A binder at this site had to cover a partly hydrophobic surface of helices and loops while accommodating the acidic and basic side chains scattered across it. The target was the molybdenum ABC transporter ATP-binding protein from Hyphomicrobiales. All structures and binding effects described here were inferred by computation rather than observed.

Target sequence: MGFIPFMQDDAADRVLETVARRLIAKGYRVEGLVQHAENVEGQCCGAVDLEDIVTGKRWQIMQALGAHARGCRLDFNALSDVAVFAEVRIRTQPDLLILNRFGKGEERGGGLRSVFEAAFVADVPILTSVKQPYLDGWQAFSGGLSEPLPADAEAVLTWSCKAIGEARRVRDVA

Starting design, a 67-residue minibinder: DRERVRRLLERRLAIAEARLREFLREYRDAKRSGGDDNADRLDQLRMYISLRRRVIRFLREALRRIS

Predicted complex (target, then binder):
């Protein structure tokens, strides 16, 4: 697995988007989900959508409550639908799965955790980003089978091609 | 190239097995400590242990096929 550690900027998201486009243009089979978060000043949370990078299908998975967002409501049915959708795609053995975030929900065993697990068990290369507070949870999840990557499109693309090649060789020999 | 794949899988298996032993130790230690504050931690450790066992099973099966 590969991950971009980050603190607060969106450089990791731009890198992941660029790498996805370039791999698809090269003919690789890339699947993935992009988390879009609405940032609202003075609030601890906002609306969150997941978008499929292949089809552009969206699910709203979190809603801000009220005009001044006094909290957020997680849509467990939408998350379940996303998980089923993603697991069907993983069974087709894509070359790479891009999940732009591993965060608090995944650290606690919720969110897209089941999608990360399905890809990991299926030996599908995973590319993600991890905000600094969640690095310990990521290391526990990945178990030393992950590589930190810089927020640099060329470095991440090089890693991605290597990971895809390794996974293909394993599949061809086994 | 077959030998390169074998070494890759053996390295991954060794890493996964070492992490499983660490999680099993942490689970036992957390269970001995007791208290209601441990419930979330024990749930997390059970999930990590379950995942490691699944990964180890996959890696062992893959190694068997190339033997």
């Amino acid at each position: 697995m590969g991950f971009i550690p980050f603190m607060q900027d969106d450089a990791a998201d731009r890198v992941l988007e660029t790498v996805a486009r370039r791999l698809i243009a090269k003919g690789y089979r890339v699947e993935g989900l992009v988390q879009h978060a609405e940032n609202v000043e003075g609030q601890c949370c906002g609306a969150v959508d997941l978008e499929d990078i292949v089809t552009g299908k969206r699910w709203q998975i979190m809603q801000a409550l009220g005009a001044h967002a006094r909290g957020c409501r997680l849509d467990f049915n939408a998350l379940s639908d996303v998980a089923v959708f993603a697991e069907v795609r993983i069974r087709t053995q894509p070359d790479l799965l891009i999940l732009n975030r591993f965060g608090k929900g995944e650290e606690r065993g919720g969110g897209l955790r089941s999608v990360f697990e399905a890809a990991f068990v299926a030996d599908v290369p995973i590319l993600t980003s991890v905000k600094q507070p969640y690095l310990d949870g990521w290391q526990a999840f990945s178990g030393g089978l992950s590589e930190p990557l810089p927020a640099d499109a060329e470095a991440v693309l090089t890693w991605s091609c290597k990971a895809i090649g390794e996974a293909r060789r394993v599949r061809d020999v086994a | 190239d077959r030998e390169r794949v074998r070494r890759l899988l053996e390295r991954r298996l060794a890493i996964a097995e070492a992490r499983l032993r660490e999680f099993l130790r942490e689970y036992r230690d957390a269970k001995r400590s007791g208290g209601d504050d441990n419930a979330d931690r024990l749930d997390q450790l059970r999930m990590y242990i379950s995942l490691r066992r699944r990964v180890i099973r996959f890696l062992r099966e893959a190694l068997r096929r190339i033997s």

The binder's first helix ran along target residues Gly143 to Leu145 and Glu166 to Val173. Its second helix crossed the target's Glu117, Phe120, Ala140 and Phe141. Each candidate was compared with its parent, the best design up to that point.

Carrying L8K, the first candidate was predicted to bind worse than the parent. Leu8, in the binder's first helix, had packed against the target's Glu166. Lysine might have paired with that acid, but no reliable pose emerged, suggesting that an opposite charge alone could not replace the leucine's packing.

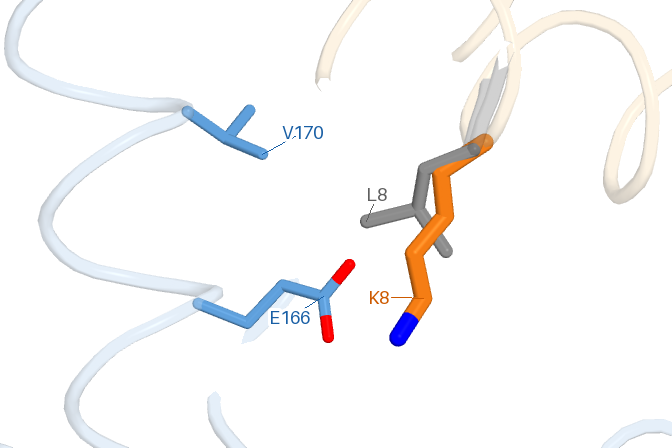
L8K near target Glu166 and Val170, with the old side chain gray, the new one orange and target residues blue. Here and below, any dashes link polar atoms that lie close in one sampled model; the discussion ignores those that don't recur across predictions.

With L8R, R12K, L51E and R52H together, the modelled interaction was about as strong as before, although the binder sat differently. Arg8 lay against target Leu145, and Lys12 traded the arginine's contacts with Leu145 and Glu166 for Phe120, Val121 and a salt bridge to Asp123. On the second helix, Glu51 paired with target Arg91, while His52 found no stable partner. The parent was retained.

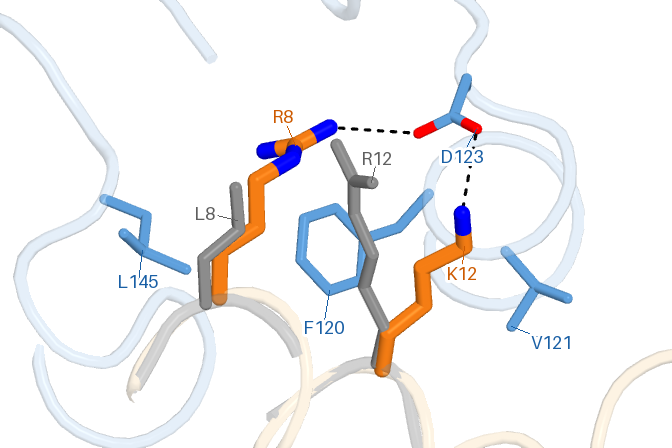
R12K and L8R with target Phe120, Val121, Asp123 and Leu145, the old binder superimposed on the new pose.

In silico, R19S, Q44E, R52L and R54H together lowered the expected affinity. Binder Arg52 had hydrogen-bonded to the backbone of target Ala140 and Phe141, which a leucine side chain cannot do. Arg54 had paired with Glu117, Arg19 had rested on Gly143, and Gln44 had only grazed Glu107. The candidate could not be placed reliably, and no single change could be blamed.

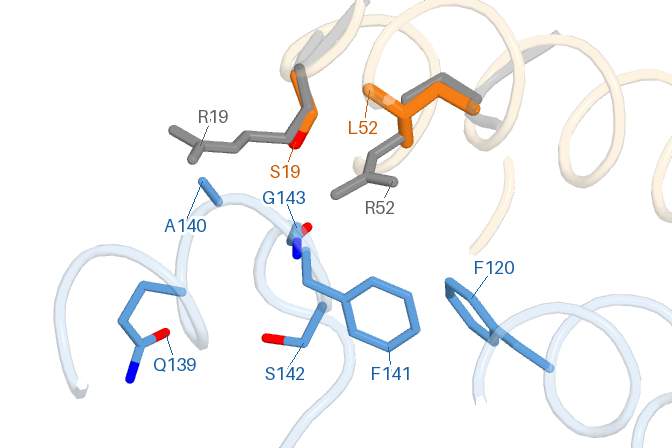
R52L and R19S superimposed on the earlier pose, beside target Phe120 and Gln139 to Gly143.

Versus the parent, the variant with L8Y, Q44N, L51V and F58G was predicted to be the weaker binder. Its position on the target was uncertain. Binder Leu51 had packed against target Glu117, Phe120 and Phe141, a patch that valine may have been too short to fill. Glycine also removed the side chain lying on Asp123, and tyrosine added bulk beside Glu166.

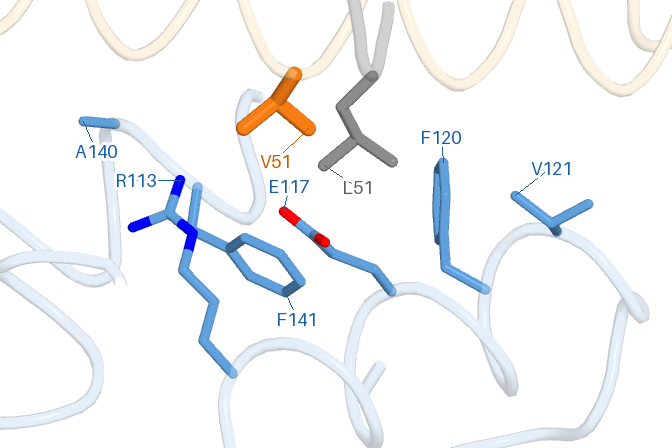
L51V among target Arg113, Glu117, Phe120, Val121, Ala140 and Phe141.

Carrying R65E, the binder was expected to bind less well. Arg65, near the end of its second helix, had touched target Ala174, and the glutamate version had no well-defined pose. Ala174 ends the target sequence, so repulsion from a terminal carboxylate was possible, but the contacts did not establish a cause.

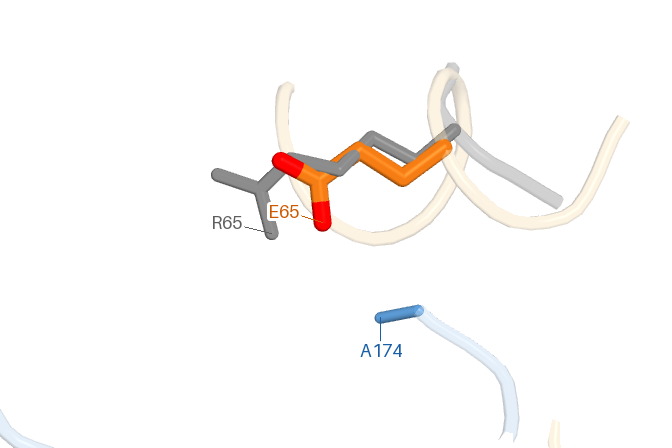
R65E superimposed on the earlier pose, next to target Ala174.

Due to I66R, the predicted interaction was undermined. The neighbouring binder residue, Ile66, had made a nonpolar contact with target Val173. A flexible, charged arginine probably suited that surface poorly, and no dependable arrangement was found.

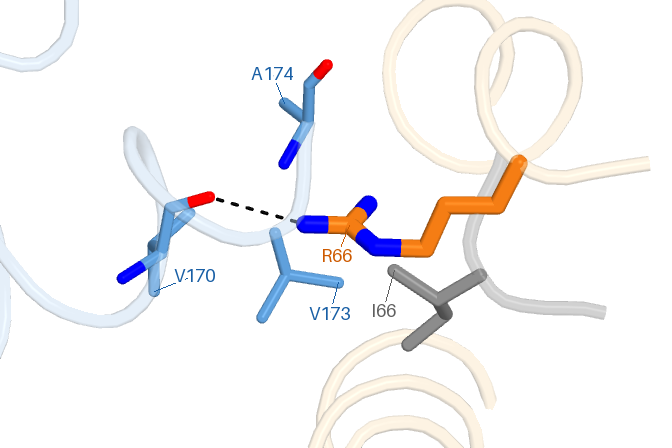
I66R beside target Val170, Val173 and Ala174.

In silico, V5A reduced the expected affinity. Val5, early in the binder's first helix, had packed against target Val170 and Val173. Alanine left the placement unresolved, suggesting that this patch needed more hydrophobic bulk than a methyl group supplied.

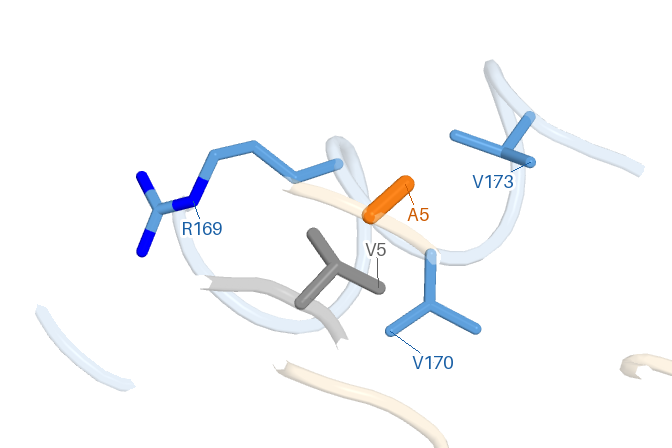
V5A facing target Arg169, Val170 and Val173.

Against the parent, the candidate with L8F, I15Y, R52K and R54H was computed to be the weaker binder. Aromatic rings replaced the aliphatic side chains that had met target Glu166, Gly144 and Leu145. Lys52 kept its charge but lost the guanidinium group, and His54 was probably a poorer partner for target Glu117. Without a trustworthy pose, these effects could not be separated.

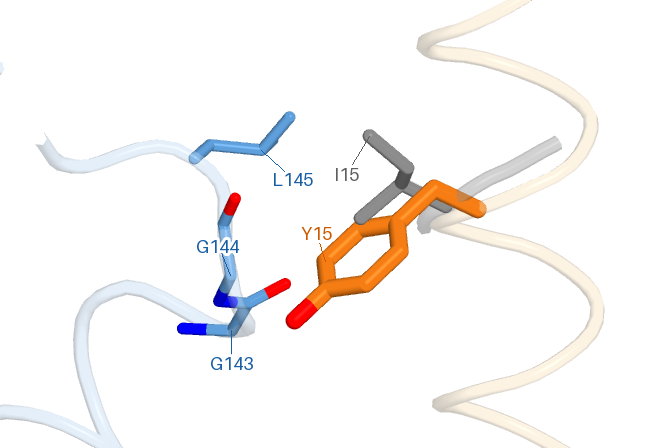
I15Y superimposed on the earlier pose, alongside target Gly143, Gly144 and Leu145.

Carrying F58L, the binder was predicted to bind worse. Phe58, on its second helix, had lain against target Asp123. Leucine offered less surface and no polar group in exchange, which may explain why it yielded no convincing complex.

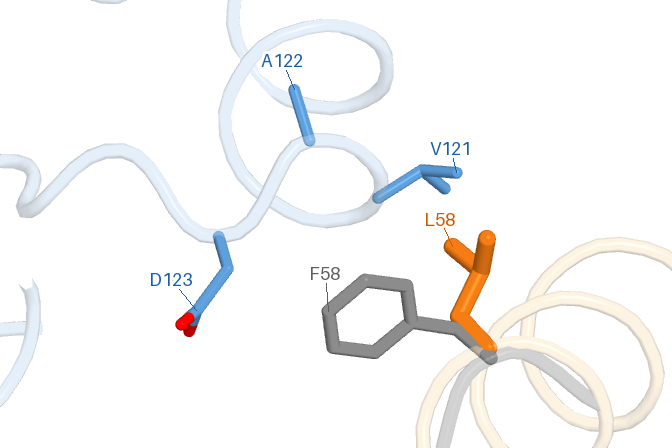
F58L near target Val121, Ala122 and Asp123.

Due to Y48N, the predicted interaction was greatly reinforced. Tyr48, on the binder's second helix, had simply packed against target Ala140. Asn48 kept that contact and added a hydrogen bond to Arg113, and the binder's Met47 now packed against Arg113 too. The compact amide probably gave the arginine a partner while letting the helix settle more snugly. This candidate became the parent.

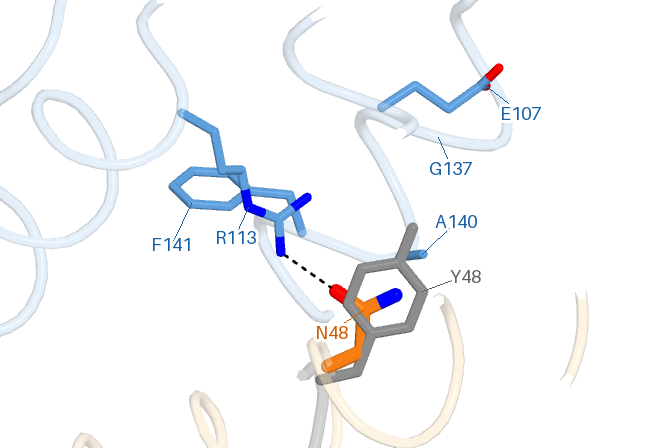
Y48N among target Glu107, Arg113, Gly137, Ala140 and Phe141.

In silico, R19Q, S33A, Q44R and F58S together raised the expected affinity. Where binder Phe58 had packed on target Asp123, Ser58 hydrogen-bonded to the backbone of Val121, and Met47 gained a contact with Arg108. Gln19 still lay on Gly143, Arg44 only brushed Glu107, and position 33 had no lasting contact before or after. The new hydrogen bond was a plausible contributor, though it was never tested alone. All four changes passed into the new parent.

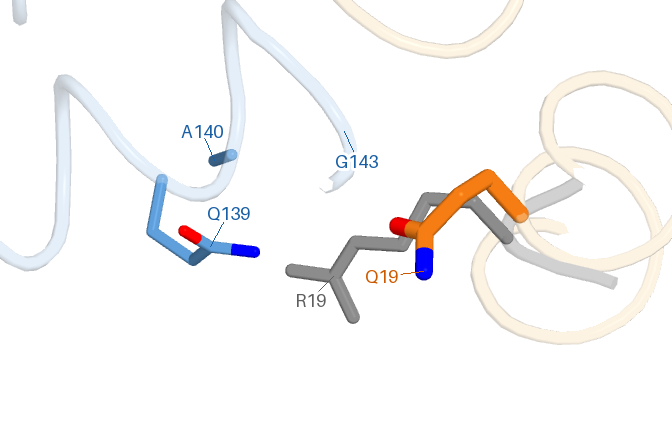
R19Q beside target Gln139, Ala140 and Gly143.

Versus this parent, the variant with L9R, R12K, L51M and R65T was predicted to be a far weaker binder. Its pose shifted: Arg9 paired with target Asp123 where leucine had packed on Val170. Lys12 kept the arginine's bridge to Asp123 and met Phe120, but lost Glu166. Met51 touched Ser114 and Glu117 while leaving both phenylalanines, and Thr65 lost a marginal contact. The new polar contacts apparently failed to repay the lost packing.

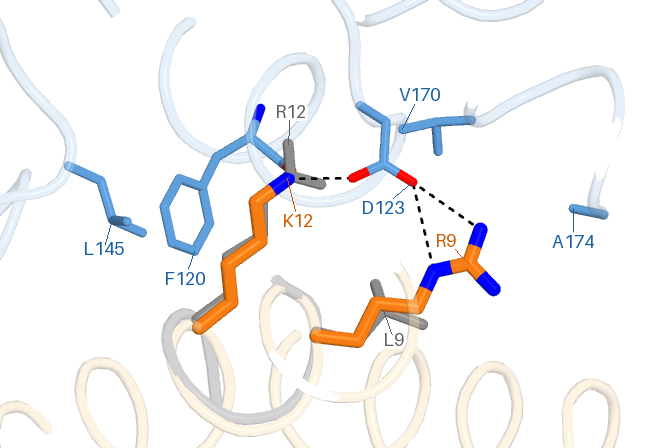
R12K and L9R with target Phe120, Asp123, Leu145, Val170 and Ala174, the old binder superimposed on the new pose.

Carrying Q19E, F23E, L51R and R52L, the binder was expected to bind much worse than the parent. Charges replaced the neutral side chains that had met target Gly143, Ala140 and the Phe120 and Phe141 patch, while position 52 lost its hydrogen-bond donors. Any of these could have contributed, and no credible pose remained to distinguish them.

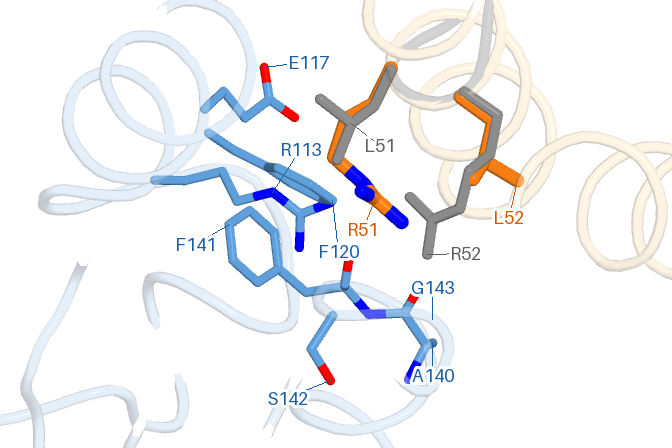
L51R and R52L superimposed on the earlier pose, near target Arg113, Glu117, Phe120 and Ala140 to Gly143.

Due to R12I, L51V, R54Y and S58A, the modelled interaction was severely undermined. The binder moved, and none of the new residues held a consistent contact. The salt bridges from its Arg12 and Arg54 were gone, along with Leu51's packing and Ser58's hydrogen bond, so too little may have remained to fix its orientation.

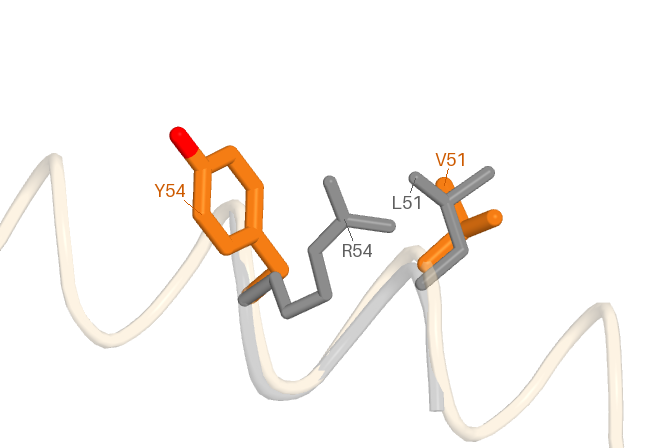
L51V and R54Y, the old binder superimposed on the new pose, with no target residue close enough to draw.

In silico, R2F, R12Y, I15M and R52V sharply lowered the expected affinity. Binder Arg2 and Ile15 had packed against target Val173 and Leu145. Tyr12 could not reproduce the salt bridges to Asp123 and Glu166, nor Val52 the side-chain hydrogen bonding to Ala140 and Phe141. These polar losses were likely suspects, but the complex was too uncertain to tell.

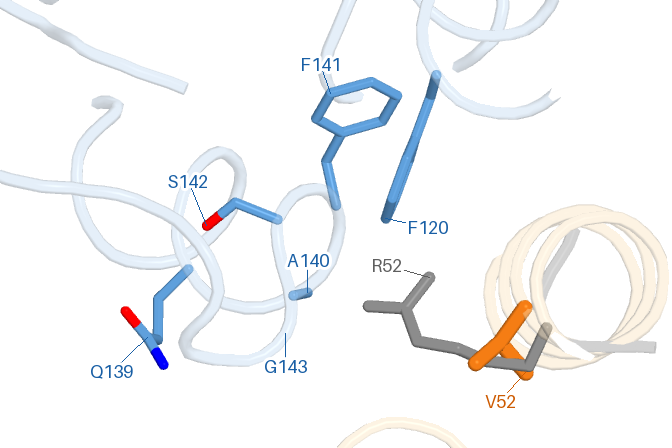
R52V superimposed on the earlier pose, facing target Phe120 and Gln139 to Gly143.

Versus the parent, the variant with R2E, Q19K, R44L and S58R was predicted to be about as good a binder. Glu2 still packed on target Val173, Lys19 still lay on Gly143, and Arg58 preserved the hydrogen bond to the Val121 backbone. Leu44 exchanged a glancing contact with Glu107 for packing on Arg108. These positions seemed tolerant, at least in combination, and the parent stayed.

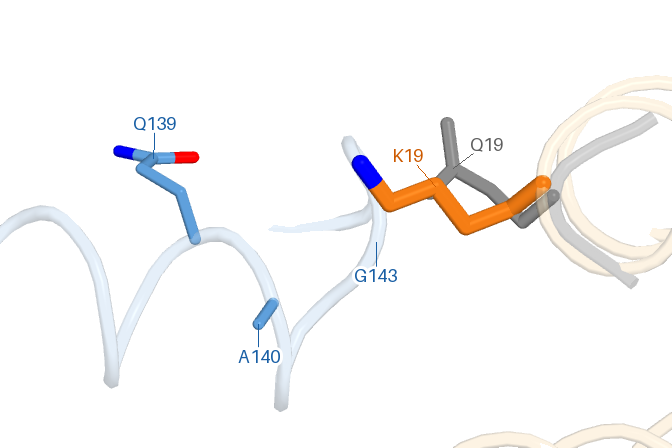
Q19K next to target Gln139, Ala140 and Gly143.

The best design carried Y48N along with R19Q, S33A, Q44R and F58S. It was predicted to bind far better than the starting design, through a confidently modelled interface.

Final sequence: DRERVRRLLERRLAIAEAQLREFLREYRDAKRAGGDDNADRLDRLRMNISLRRRVIRSLREALRRIS

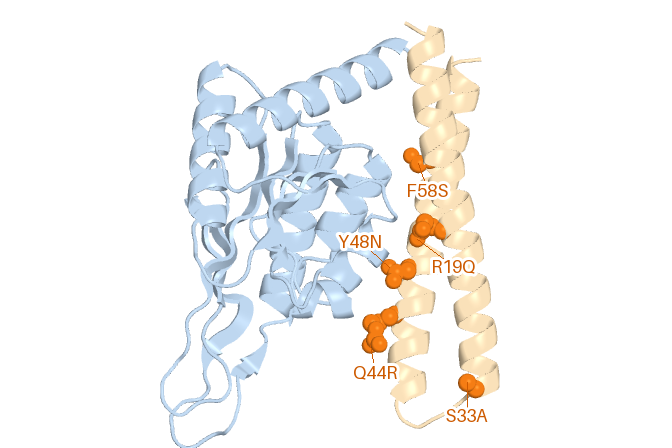
The whole final complex, with the target pale blue, the binder pale orange and side chains that differ from the start as orange spheres.

For this target, the predictions favored branched hydrophobic side chains at binder positions 5, 9 and 66 against Val170 and Val173, with Leu8 beside Glu166. Ile15 covered target Leu145, Phe23 covered Ala140, and Leu51 and Val55 occupied the patch around Phe120. Shrinking Val5 or putting a charge at 8 or 66 was unfavorable even as a single change, as were R65E and F58L.

Among polar contacts, the clearest predicted preference was for a small amide at binder position 48, hydrogen-bonding to target Arg113 with Met47 packed alongside. The favored pose also used Arg12 against Asp123 and Glu166, Arg54 against Glu117, and Arg52 against the backbone of Ala140 and Phe141. Position 58 appeared to suit a donor for the Val121 backbone, either serine or arginine, while positions 2, 19 and 44 allowed more variety. The predictions argued against replacing Leu51 or the arginines at 12, 52 and 54, although these were only ever altered alongside other changes.